# Designing a binder for a head-tail adaptor from Nocardiopsaceae

Target, a head-tail adaptor (possibly one domain of it): MPLMTPHRVMVRHQTSDGRDAYGNETFSWVEAQADVYLSAEEARADAETNIGEHRWRLIAPASLRLERGDRIEWGGRAFTVTAAPFAPLDPVTGAPTHIEAAIEEAS

Starting binder, a small helical protein: MSELDREILEELKDLKSKLKIVLNRLKTQESTEEDLQIYKNFLRYTYFFIDYVAKVGSKDKEVKKELKEVKELSREVKKLVEEKERKMN

Predicted complex (target, then binder):
């Protein structure tokens, strides 16, 4: 089944490099381009911030490795994966089809 | 027909085929809670794709025809899924 993935993004995944001399965990980023679909969900206003919180959904082929906390960059905009990605099953065959993830745009 | 229209059409036909099978299963077989959750996730993806096609604004006659059929089938599937969920609860 072809999946429409019109948005080219950079996916950044933070990985541990071990610890420094003081026991503090050190990190590096692994980056890869991916073709995905980004869809804005219904906007919700947050009266405390004067800025509506923008929830988005990322839909991608099952081959994309994506984890909670990963960062998504698209056209100068940045997002964070806020929950573990979900792999819905094909309703006819029961096989995994693609992944879906909740993401939030950084203000 | 553009290449984008061709890709959209291929996906619409795939969704239509799956919706028909799901609809028949809902009419002829018992469904587990797991089955209904799978169908709800599929409907969510289907509605996402319907919105995508609407945003693209394709004028292709075949795309418009298949989109209409997918919309109609998805409404029927949603109705039956909701009915079966009510009977379980």
């Amino acid at each position: 089944m072809p999946l429409m993935t019109p948005h080219r993004v950079m996916v950044r995944h933070q990985t541990s490099d071990g610890r420094d001399a003081y026991g503090n965990e050190t990190f590096s980023w692994v980056e890869a381009q991916a073709d995905v679909y980004l869809s804005a969900e219904e906007a919700r206003a947050d009266a405390e911030t004067n800025i509506g919180e923008h929830r988005w959904r990322l839909i991608a082929p099952a081959s994309l490795r994506l984890e909670r906390g990963d960062r998504i960059e698209w056209g100068g905009r940045a997002f964070t994966v806020t929950a573990a990605p979900f792999a819905p099953l094909d309703p006819v065959t029961g096989a995994p089809t693609h992944i879906e993830a909740a993401i939030e745009e950084a203000s | 027909m553009s290449e984008l229209d061709r890709e959209i059409l291929e996906e619409l036909k795939d969704l239509k085929s799956k919706l028909k099978i799901v609809l028949n299963r809902l009419k002829t077989q018992e469904s587990t809670e797991e089955d209904l959750q799978i169908y709800k996730n599929f409907l969510r993806y289907t509605y996402f794709f319907i919105d995508y096609v609407a945003k693209v604004g394709s004028k292709d006659k075949e795309v418009k025809k298949e989109l209409k059929e997918v919309k109609e089938l998805s409404r029927e599937v949603k109705k039956l899924v909701e009915e079966k969920e009510r009977k379980m609860n």

## The site

Head-tail adaptors are phage proteins that help join the capsid to the tail. On this one, the binder meets two loop stretches, Met1 to Pro6 and Phe86 to Val92, and strand residues including Tyr37, Ser39, Glu41, Arg57, Ile59 and Glu100. The surface is largely nonpolar, with a few charges: Asp90, Arg57, Glu41 and Glu100. Helices 1 and 2 of the binder make the contacts.

Structures and outcomes here are computed, not measured, and the predicted effects on binding may be mistaken. Each variant is compared with the baseline, the best design so far, which at first is the starting binder.

## Histidine in place of Glu7, aspartate in place of Glu10, leucine in place of Ile21

Q: All three binder residues lie on helix 1. Glu7 touches the target's Met4, Glu10 touches Pro2 and Ile21 touches Val92. What happens when they change together?

A: The variant ranks lower in the prediction, so the baseline stays. His7 and Leu21 keep their contacts, but Asp10 loses its hold on Pro2, perhaps because its side chain is shorter. The three changes can't be separated here.

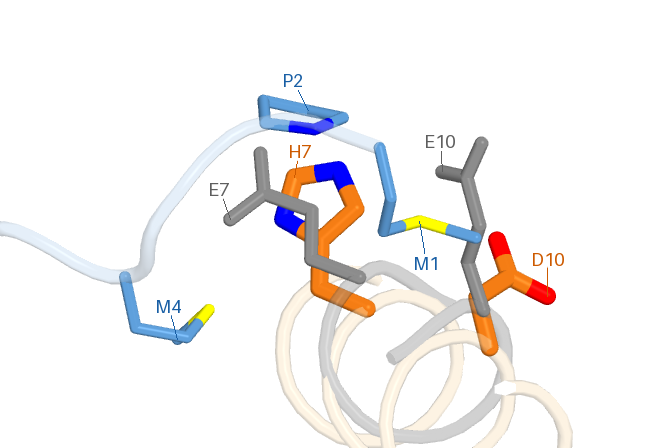
Close-up of histidine at 7 and aspartate at 10 near the target's Met1, Pro2 and Met4, with old side chains gray, new ones orange and target residues blue. These views use one predicted model apiece and draw its polar contacts as dashes; the text goes by what most predictions agree on, which may be fewer bonds.

## Methionine in place of Phe42

Q: Phe42, on helix 2, rests against the target's Pro91. Can a flexible, nonpolar side chain replace the ring?

A: Predicted affinity is about level, and the baseline is kept. Met42 still touches Pro91, while Arg25 loses its hydrogen bond to the backbone of Val92. Both side chains are nonpolar, which probably explains why the swap is tolerated.

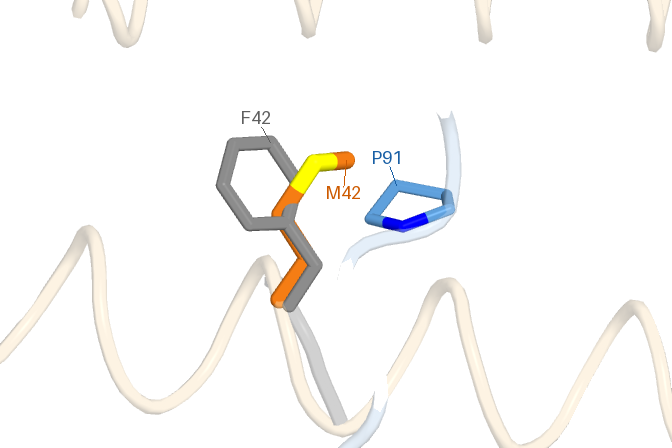
Close-up of methionine in place of Phe42, with the target's Pro91.

## Leucine in place of Ile38, methionine in place of Phe49, isoleucine in place of Tyr52

Q: These helix 2 residues all meet nonpolar parts of the target: Ile38 touches Leu89 and Pro91, Phe49 touches Met4, and Tyr52 touches Met4 and Tyr37. Does trading among nonpolar side chains, at the cost of two rings, help?

A: The predicted effect is negative, and the baseline stands. All three new residues keep the old contacts, yet Tyr45 loses Ile59 and Arg25 loses its bond to the Val92 backbone. Losing two aromatic rings may matter, but the variant doesn't show which change does the harm.

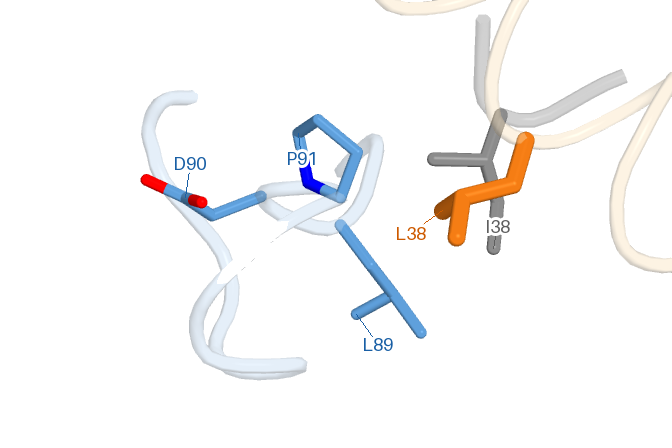
Close-up of leucine in place of Ile38, with the target's Leu89, Asp90 and Pro91.

## Methionine in place of Lys18, lysine in place of Val22, leucine in place of Phe48

Q: Lys18 forms a salt bridge with the target's Asp90 and also touches Val92. Val22, further along helix 1, meets Pro91, and Phe48 on helix 2 meets Tyr37, Ser39 and Ile59. What if the charge moves from 18 to 22 while 48 shrinks?

A: Predicted binding is far weaker, and the baseline doesn't change. The model finds no binding arrangement it can trust, so new contacts can't be read. One plausible reason is that methionine cannot pair with Asp90, though the other two changes may share the blame.

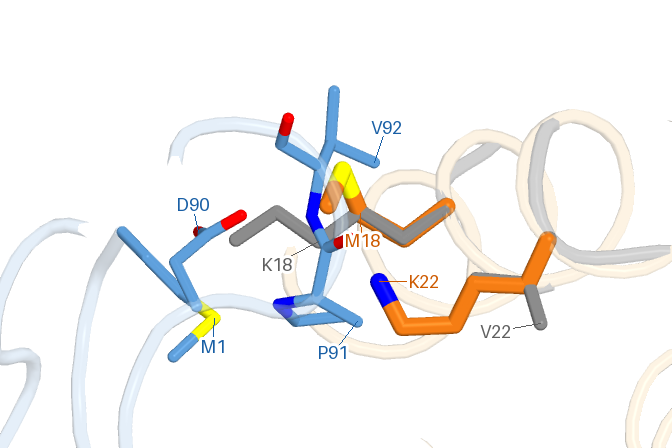
Close-up of methionine at 18 and lysine at 22, laid onto the earlier design's pose, with the target's Met1, Asp90, Pro91 and Val92.

## Asparagine in place of Glu10, proline in place of Arg25, alanine in place of Arg44

Q: Glu10 touches the target's Pro2. The Arg25 side chain hydrogen-bonds to the backbone of Pro91 and Val92. Arg44 forms a salt bridge with Glu100 and lies against Arg57, despite their like charges. Can the binder spare all this?

A: It comes out behind in the prediction, leaving the baseline in place. Asn10 and Pro25 make no lasting target contact, and Ala44 keeps only a hydrogen bond from its own backbone to Arg57. The loss of two charged, hydrogen-bonding side chains is a likely cause, without showing which counts more.

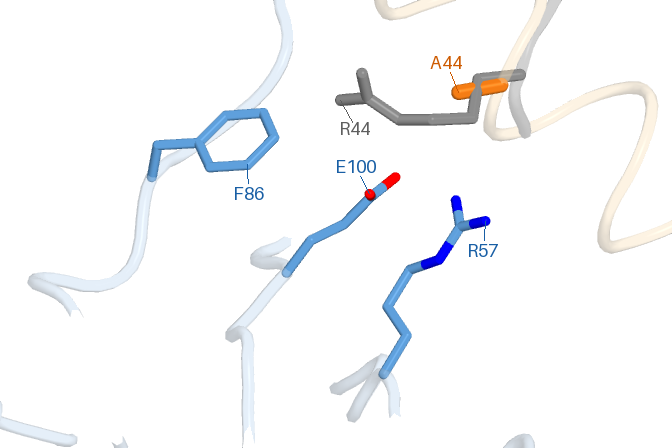
Close-up of alanine in place of Arg44, with the target's Arg57, Phe86 and Glu100.

## Lysine in place of Glu11, histidine in place of Arg25, glutamate in place of Asn41

Q: Glu11 touches the target's Met1, Arg25 bonds to the backbone of Pro91 and Val92, and Asn41 on helix 2 touches Phe86. How does this mix of charge changes fare?

A: This variant ranks lower, and the baseline carries on. Lys11 meets Pro2 instead of Met1, and Glu41 reaches Pro88 as well as Phe86, but His25 makes no steady contact. The lost hydrogen bonds at 25 may outweigh the extra contact at 41.

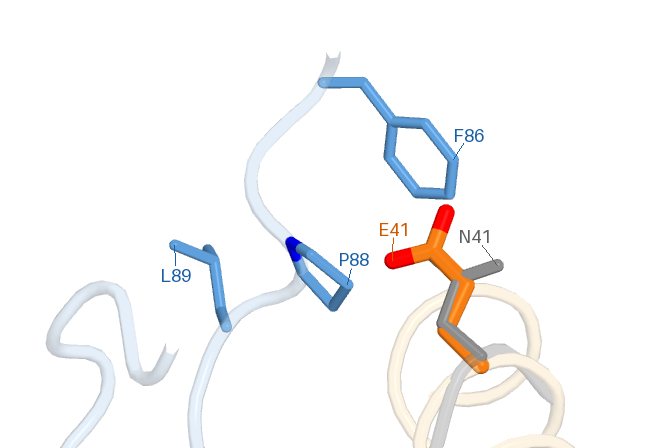
Close-up of glutamate in place of Asn41, with the target's Phe86, Pro88 and Leu89.

## Isoleucine in place of Glu10

Q: Here Glu10, which touches the target's Pro2, changes alone. Does a nonpolar side chain suit this spot better?

A: The prediction sees little difference, so the baseline is retained. Ile10 has no steady target contact, which suggests that the touch on Pro2 contributes little.

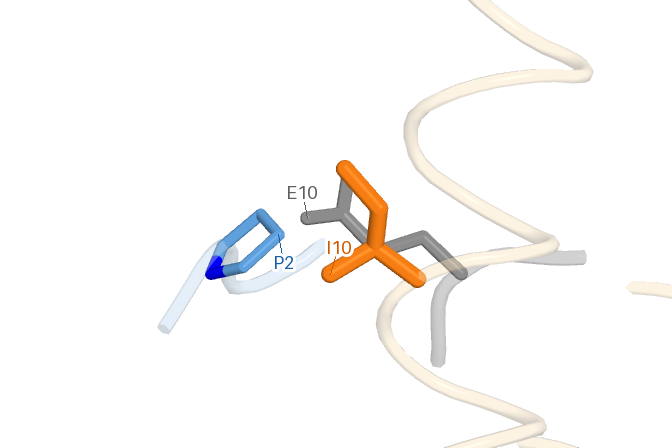
Close-up of isoleucine in place of Glu10, with the target's Pro2.

## Aspartate in place of Glu7, aspartate in place of Glu11, lysine in place of Asn41

Q: Glu7 touches the target's Met4, Glu11 touches Met1 and Asn41 touches Phe86. What do two shorter acids and a new positive charge do?

A: Predicted affinity falls, and the baseline remains. Asp7 loses Met4, Asp11 shifts to Pro2, Lys41 keeps Phe86, and Tyr52 gains Pro6. The contacts don't settle which change is responsible.

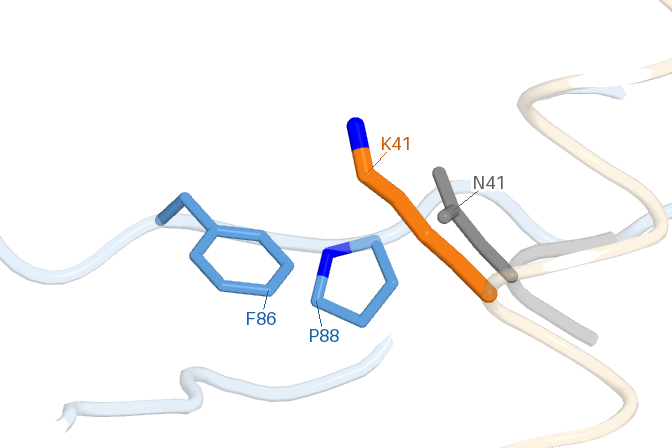
Close-up of lysine in place of Asn41, with the target's Phe86 and Pro88.

## Aspartate in place of Glu11, glutamate in place of Asp14, glutamate in place of Lys55

Q: Glu11 touches the target's Met1, Asp14 only grazes it, and Lys55 on helix 2 has no steady contact. Can rearranging the acids improve the fit around the target's first residues?

A: The variant ranks higher, and it becomes the new baseline with all three changes. Asp11 now meets Pro2. The Glu14 side chain hydrogen-bonds to the backbone of Met1 and touches Met1 and Pro2, while Leu15, Phe42 and Tyr45 also gain contacts there. Glutamate's extra length at 14 is a likely help, though the three changes came together.

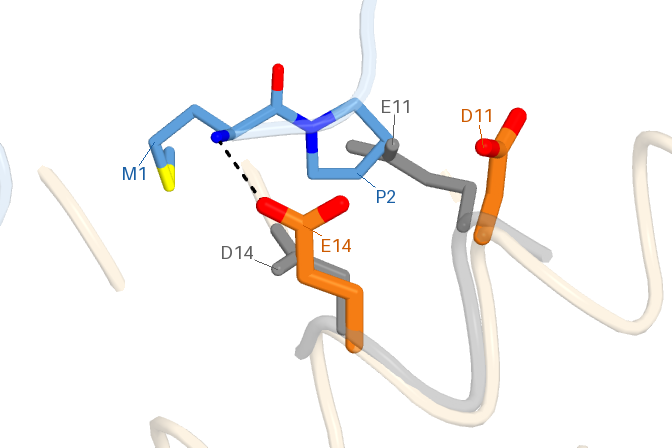
Close-up of glutamate in place of Asp14 and aspartate in place of Glu11, with the target's Met1 and Pro2.

## Leucine in place of Tyr52

Q: In the new baseline, Tyr52 touches the target's Met4, Pro6 and Tyr37. Is a nonpolar side chain without a ring enough?

A: Predicted binding is much weaker, and the baseline holds. Leu52 still meets Met4 and Tyr37 but loses Pro6, and Tyr45 loses Met4. As the only change, it suggests that the aromatic ring, the hydroxyl or both matter here.

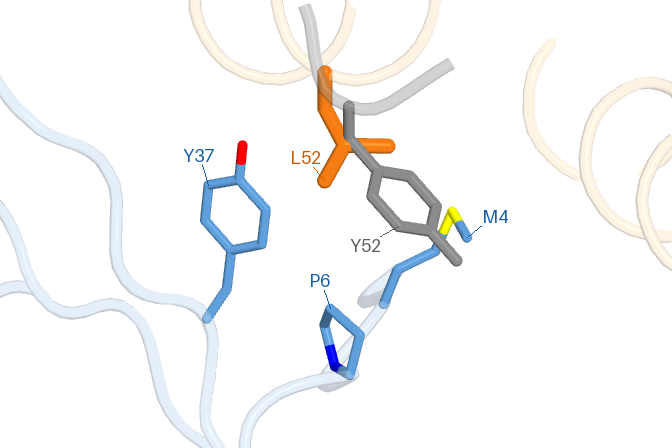
Close-up of leucine in place of Tyr52, with the target's Met4, Pro6 and Tyr37.

## Leucine in place of Arg25, tyrosine in place of Asp51, alanine in place of Tyr52

Q: Arg25 bonds to the backbone of Pro91 and Val92, Asp51 only brushes the target's Tyr37, and Tyr52 spans Met4, Pro6 and Tyr37. Can a new tyrosine at 51 make up for losses beside it?

A: The predicted effect is negative, so the baseline is unchanged. Leu25 has no steady contact, Tyr51 still only brushes Tyr37, and Ala52 keeps Tyr37 alone. The small alanine probably gives up too much nonpolar surface, with the loss at 25 a possible second cause.

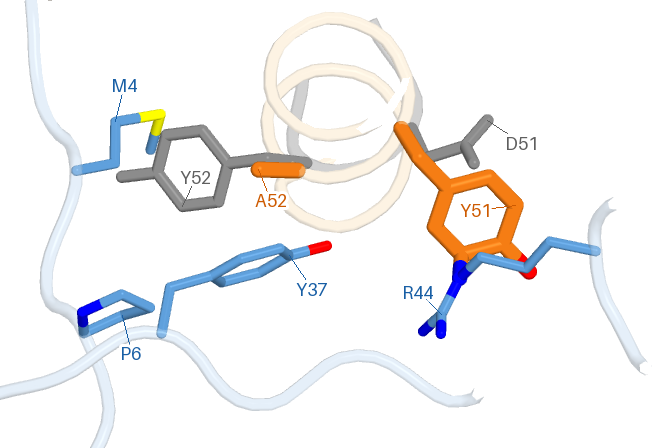
Close-up of alanine in place of Tyr52 and tyrosine in place of Asp51, with the target's Met4, Pro6, Tyr37 and nearby Arg44.

## Glutamate in place of Asp11, alanine in place of Glu34, glutamate in place of Phe48

Q: Asp11 touches the target's Pro2, Glu34 touches nothing steadily, and Phe48 lies against Ser39, Arg57 and Ile59. Would an acid at 48 suit Arg57 better than a ring?

A: The variant ranks about even, and the baseline persists. Glu48 forms a salt bridge with Arg57 and a hydrogen bond to Ser39, but Glu14 loses its contacts with Met1 and Pro2. These gains and losses may offset each other.

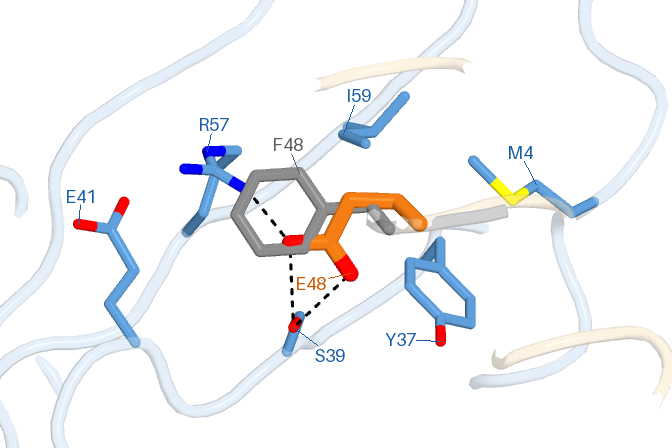
Close-up of glutamate in place of Phe48, with the target's Met4, Tyr37, Ser39, Glu41, Arg57 and Ile59.

## Alanine in place of Phe48

Q: Phe48 again touches the target's Ser39, Arg57 and Ile59. What if its ring is simply removed?

A: It comes out ahead in the prediction and becomes the baseline. Ala48 makes only slight contact, but Arg44 now lies against Arg57 and bonds to it through its backbone, and Tyr45 gains Pro2. A smaller side chain may leave its neighbors more room.

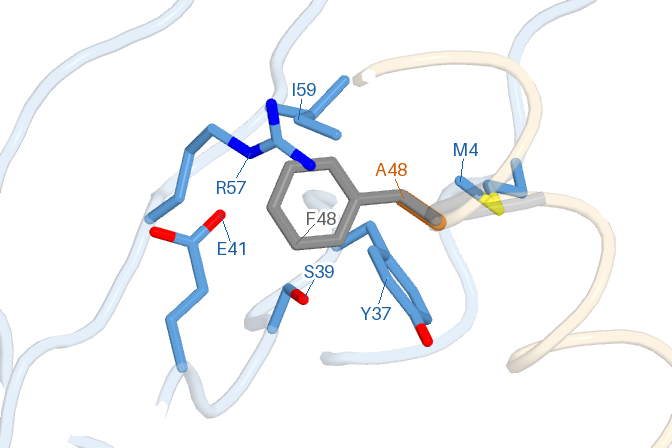
Close-up of alanine in place of Phe48, with the target's Met4, Tyr37, Ser39, Glu41, Arg57 and Ile59.

## Aspartate in place of Glu7

Q: In this baseline Glu7 has no steady target contact. Does shortening the acid matter?

A: There is no clear shift in predicted affinity, and the baseline stays put. Asp7 has no steady contact either, which fits the flat result.

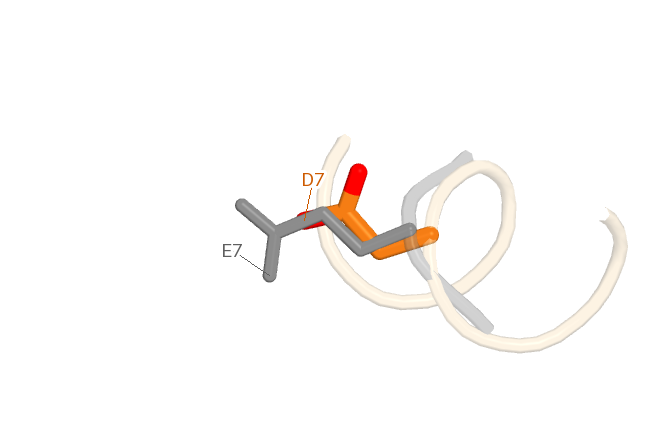
Close-up of aspartate in place of Glu7, with no target residue close enough to be drawn.

## Lysine in place of Arg25, glutamine in place of Ala48, phenylalanine in place of Tyr52

Q: Arg25 bonds to the backbone of Pro91 and Val92, Ala48 makes only slight contact, and Tyr52 touches the target's Met4, Pro6 and Tyr37. Are these closer substitutes good enough?

A: Predicted binding is weaker, and the baseline survives. Phe52 keeps all three contacts and Gln48 gains Ser39 and Ile59, yet Lys25 only skims Pro91 and Val92. Keeping the positive charge at 25 doesn't keep the hydrogen bonds, a possible reason for the drop.

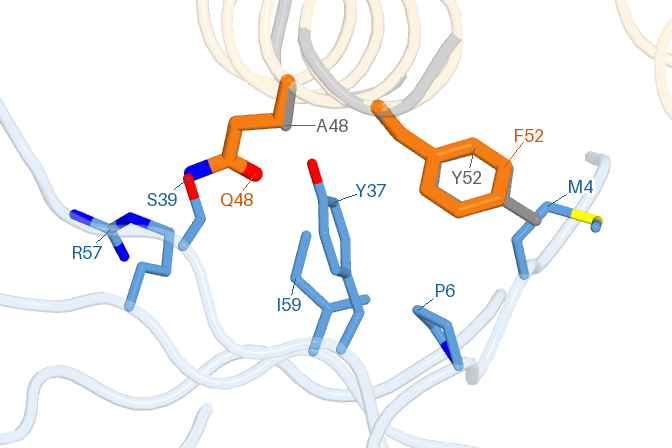
Close-up of phenylalanine in place of Tyr52 and glutamine in place of Ala48, with the target's Met4, Pro6, Tyr37, Ser39, Arg57 and Ile59.

## Leucine in place of Lys64

Q: Lys64 is on helix 3, with no steady target contact. Does its charge matter from there?

A: The predicted effect is negligible, and the baseline is kept. Leu64 doesn't reach the target either, so little change is expected.

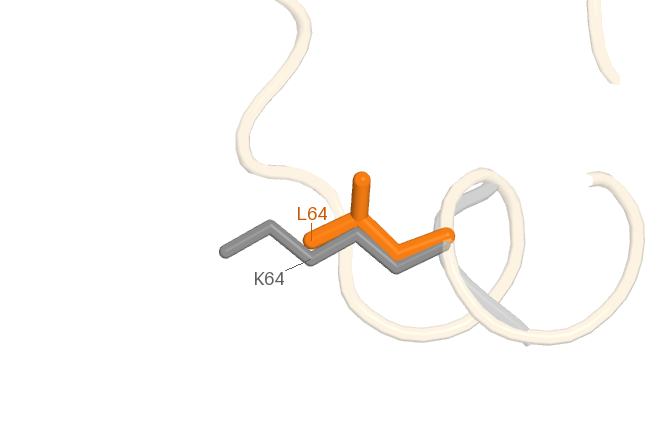
Close-up of leucine in place of Lys64, with no target residue close enough to be drawn.

## Phenylalanine in place of Glu14, glutamate in place of Lys18, lysine in place of Ile38

Q: Glu14 bonds to the backbone of Met1 and touches Pro2, Lys18 pairs with the target's Asp90, and Ile38 meets Leu89 and Pro91. What if all three change character?

A: Predicted affinity drops steeply, and the baseline is untouched. Again the model offers no arrangement reliable enough to compare contacts. Glutamate at 18 would put a negative charge near Asp90, a likely problem, but the other changes may add to it.

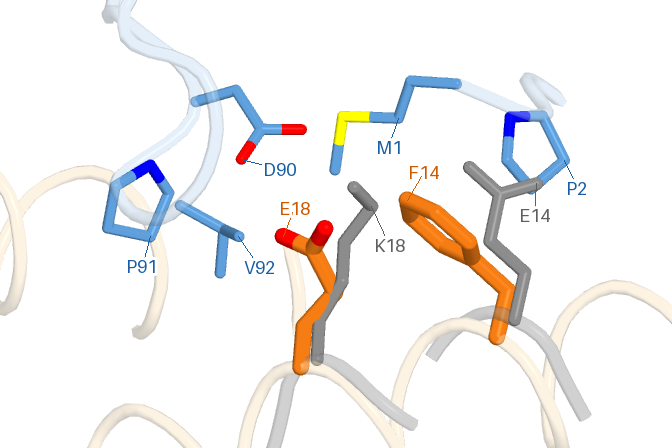
Close-up of glutamate in place of Lys18 and phenylalanine in place of Glu14, with the target's Met1, Pro2, Asp90, Pro91 and Val92.

## Arginine in place of Glu34

Q: Glu34, on helix 2, has no steady target contact. Can a longer, positively charged side chain find one?

A: The variant ranks level with the baseline, which stays. Arg34 only grazes Leu89, and Tyr45 loses Pro2. So slight a contact probably adds little.

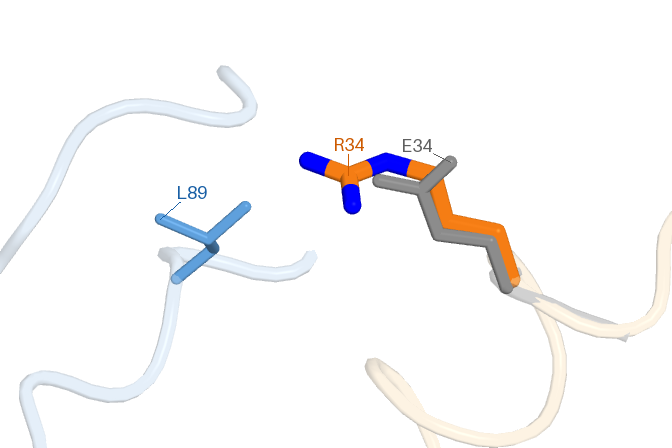
Close-up of arginine in place of Glu34, with the target's Leu89.

## The final design

The best design in the prediction carries four changes from the start: aspartate at 11, glutamate at 14, glutamate at 55 and alanine at 48. It ranks far higher than the starting binder.

Final binder: MSELDREILEDLKELKSKLKIVLNRLKTQESTEEDLQIYKNFLRYTYAFIDYVAEVGSKDKEVKKELKEVKELSREVKKLVEEKERKMN

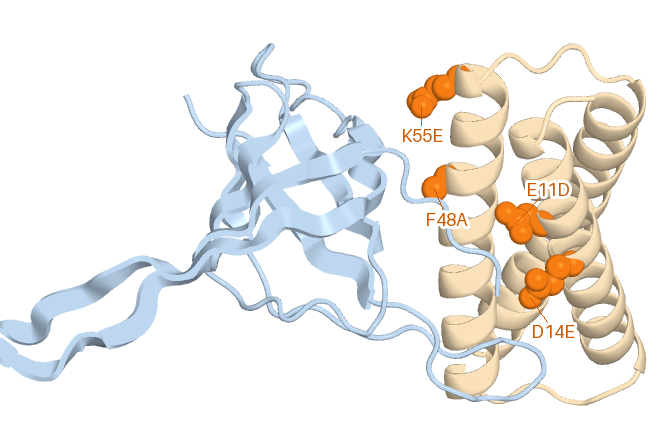
The whole final complex, with the target pale blue, the binder pale orange and the side chains that differ from the start shown as orange spheres.

## What this target wants from a binder

The predictions favor a nonpolar helical face with a few well-placed polar groups. Tyr52 has the clearest case: leucine alone is much worse, and isoleucine, alanine and phenylalanine all appear in weaker combinations. Nonpolar residues at 22, 38, 42, 45 and 49 suit the target's Pro91, Leu89 and Met4, and position 42 accepts methionine as well as phenylalanine.

Near Asp90, a positive charge at 18 looks valuable, since both variants without it fall sharply, though always alongside other changes. Arginine at 25 is favored for its bonds to the loop backbone; proline, histidine, leucine and lysine each lose them, again only in combinations. Arginine at 44 can pair with the target's acids, and its one replacement came in a weaker mix.

Around Met1 and Pro2, glutamate at 14 with aspartate at 11 is promising, though their shares of the gain are unresolved. At 48, small alanine is predicted to beat phenylalanine, so filling space there isn't always useful. Positions 7, 10, 34 and 64 tolerate single changes with little predicted effect. The main things to avoid are losing the positive charge at 18, the arginine at 25 or the tyrosine at 52.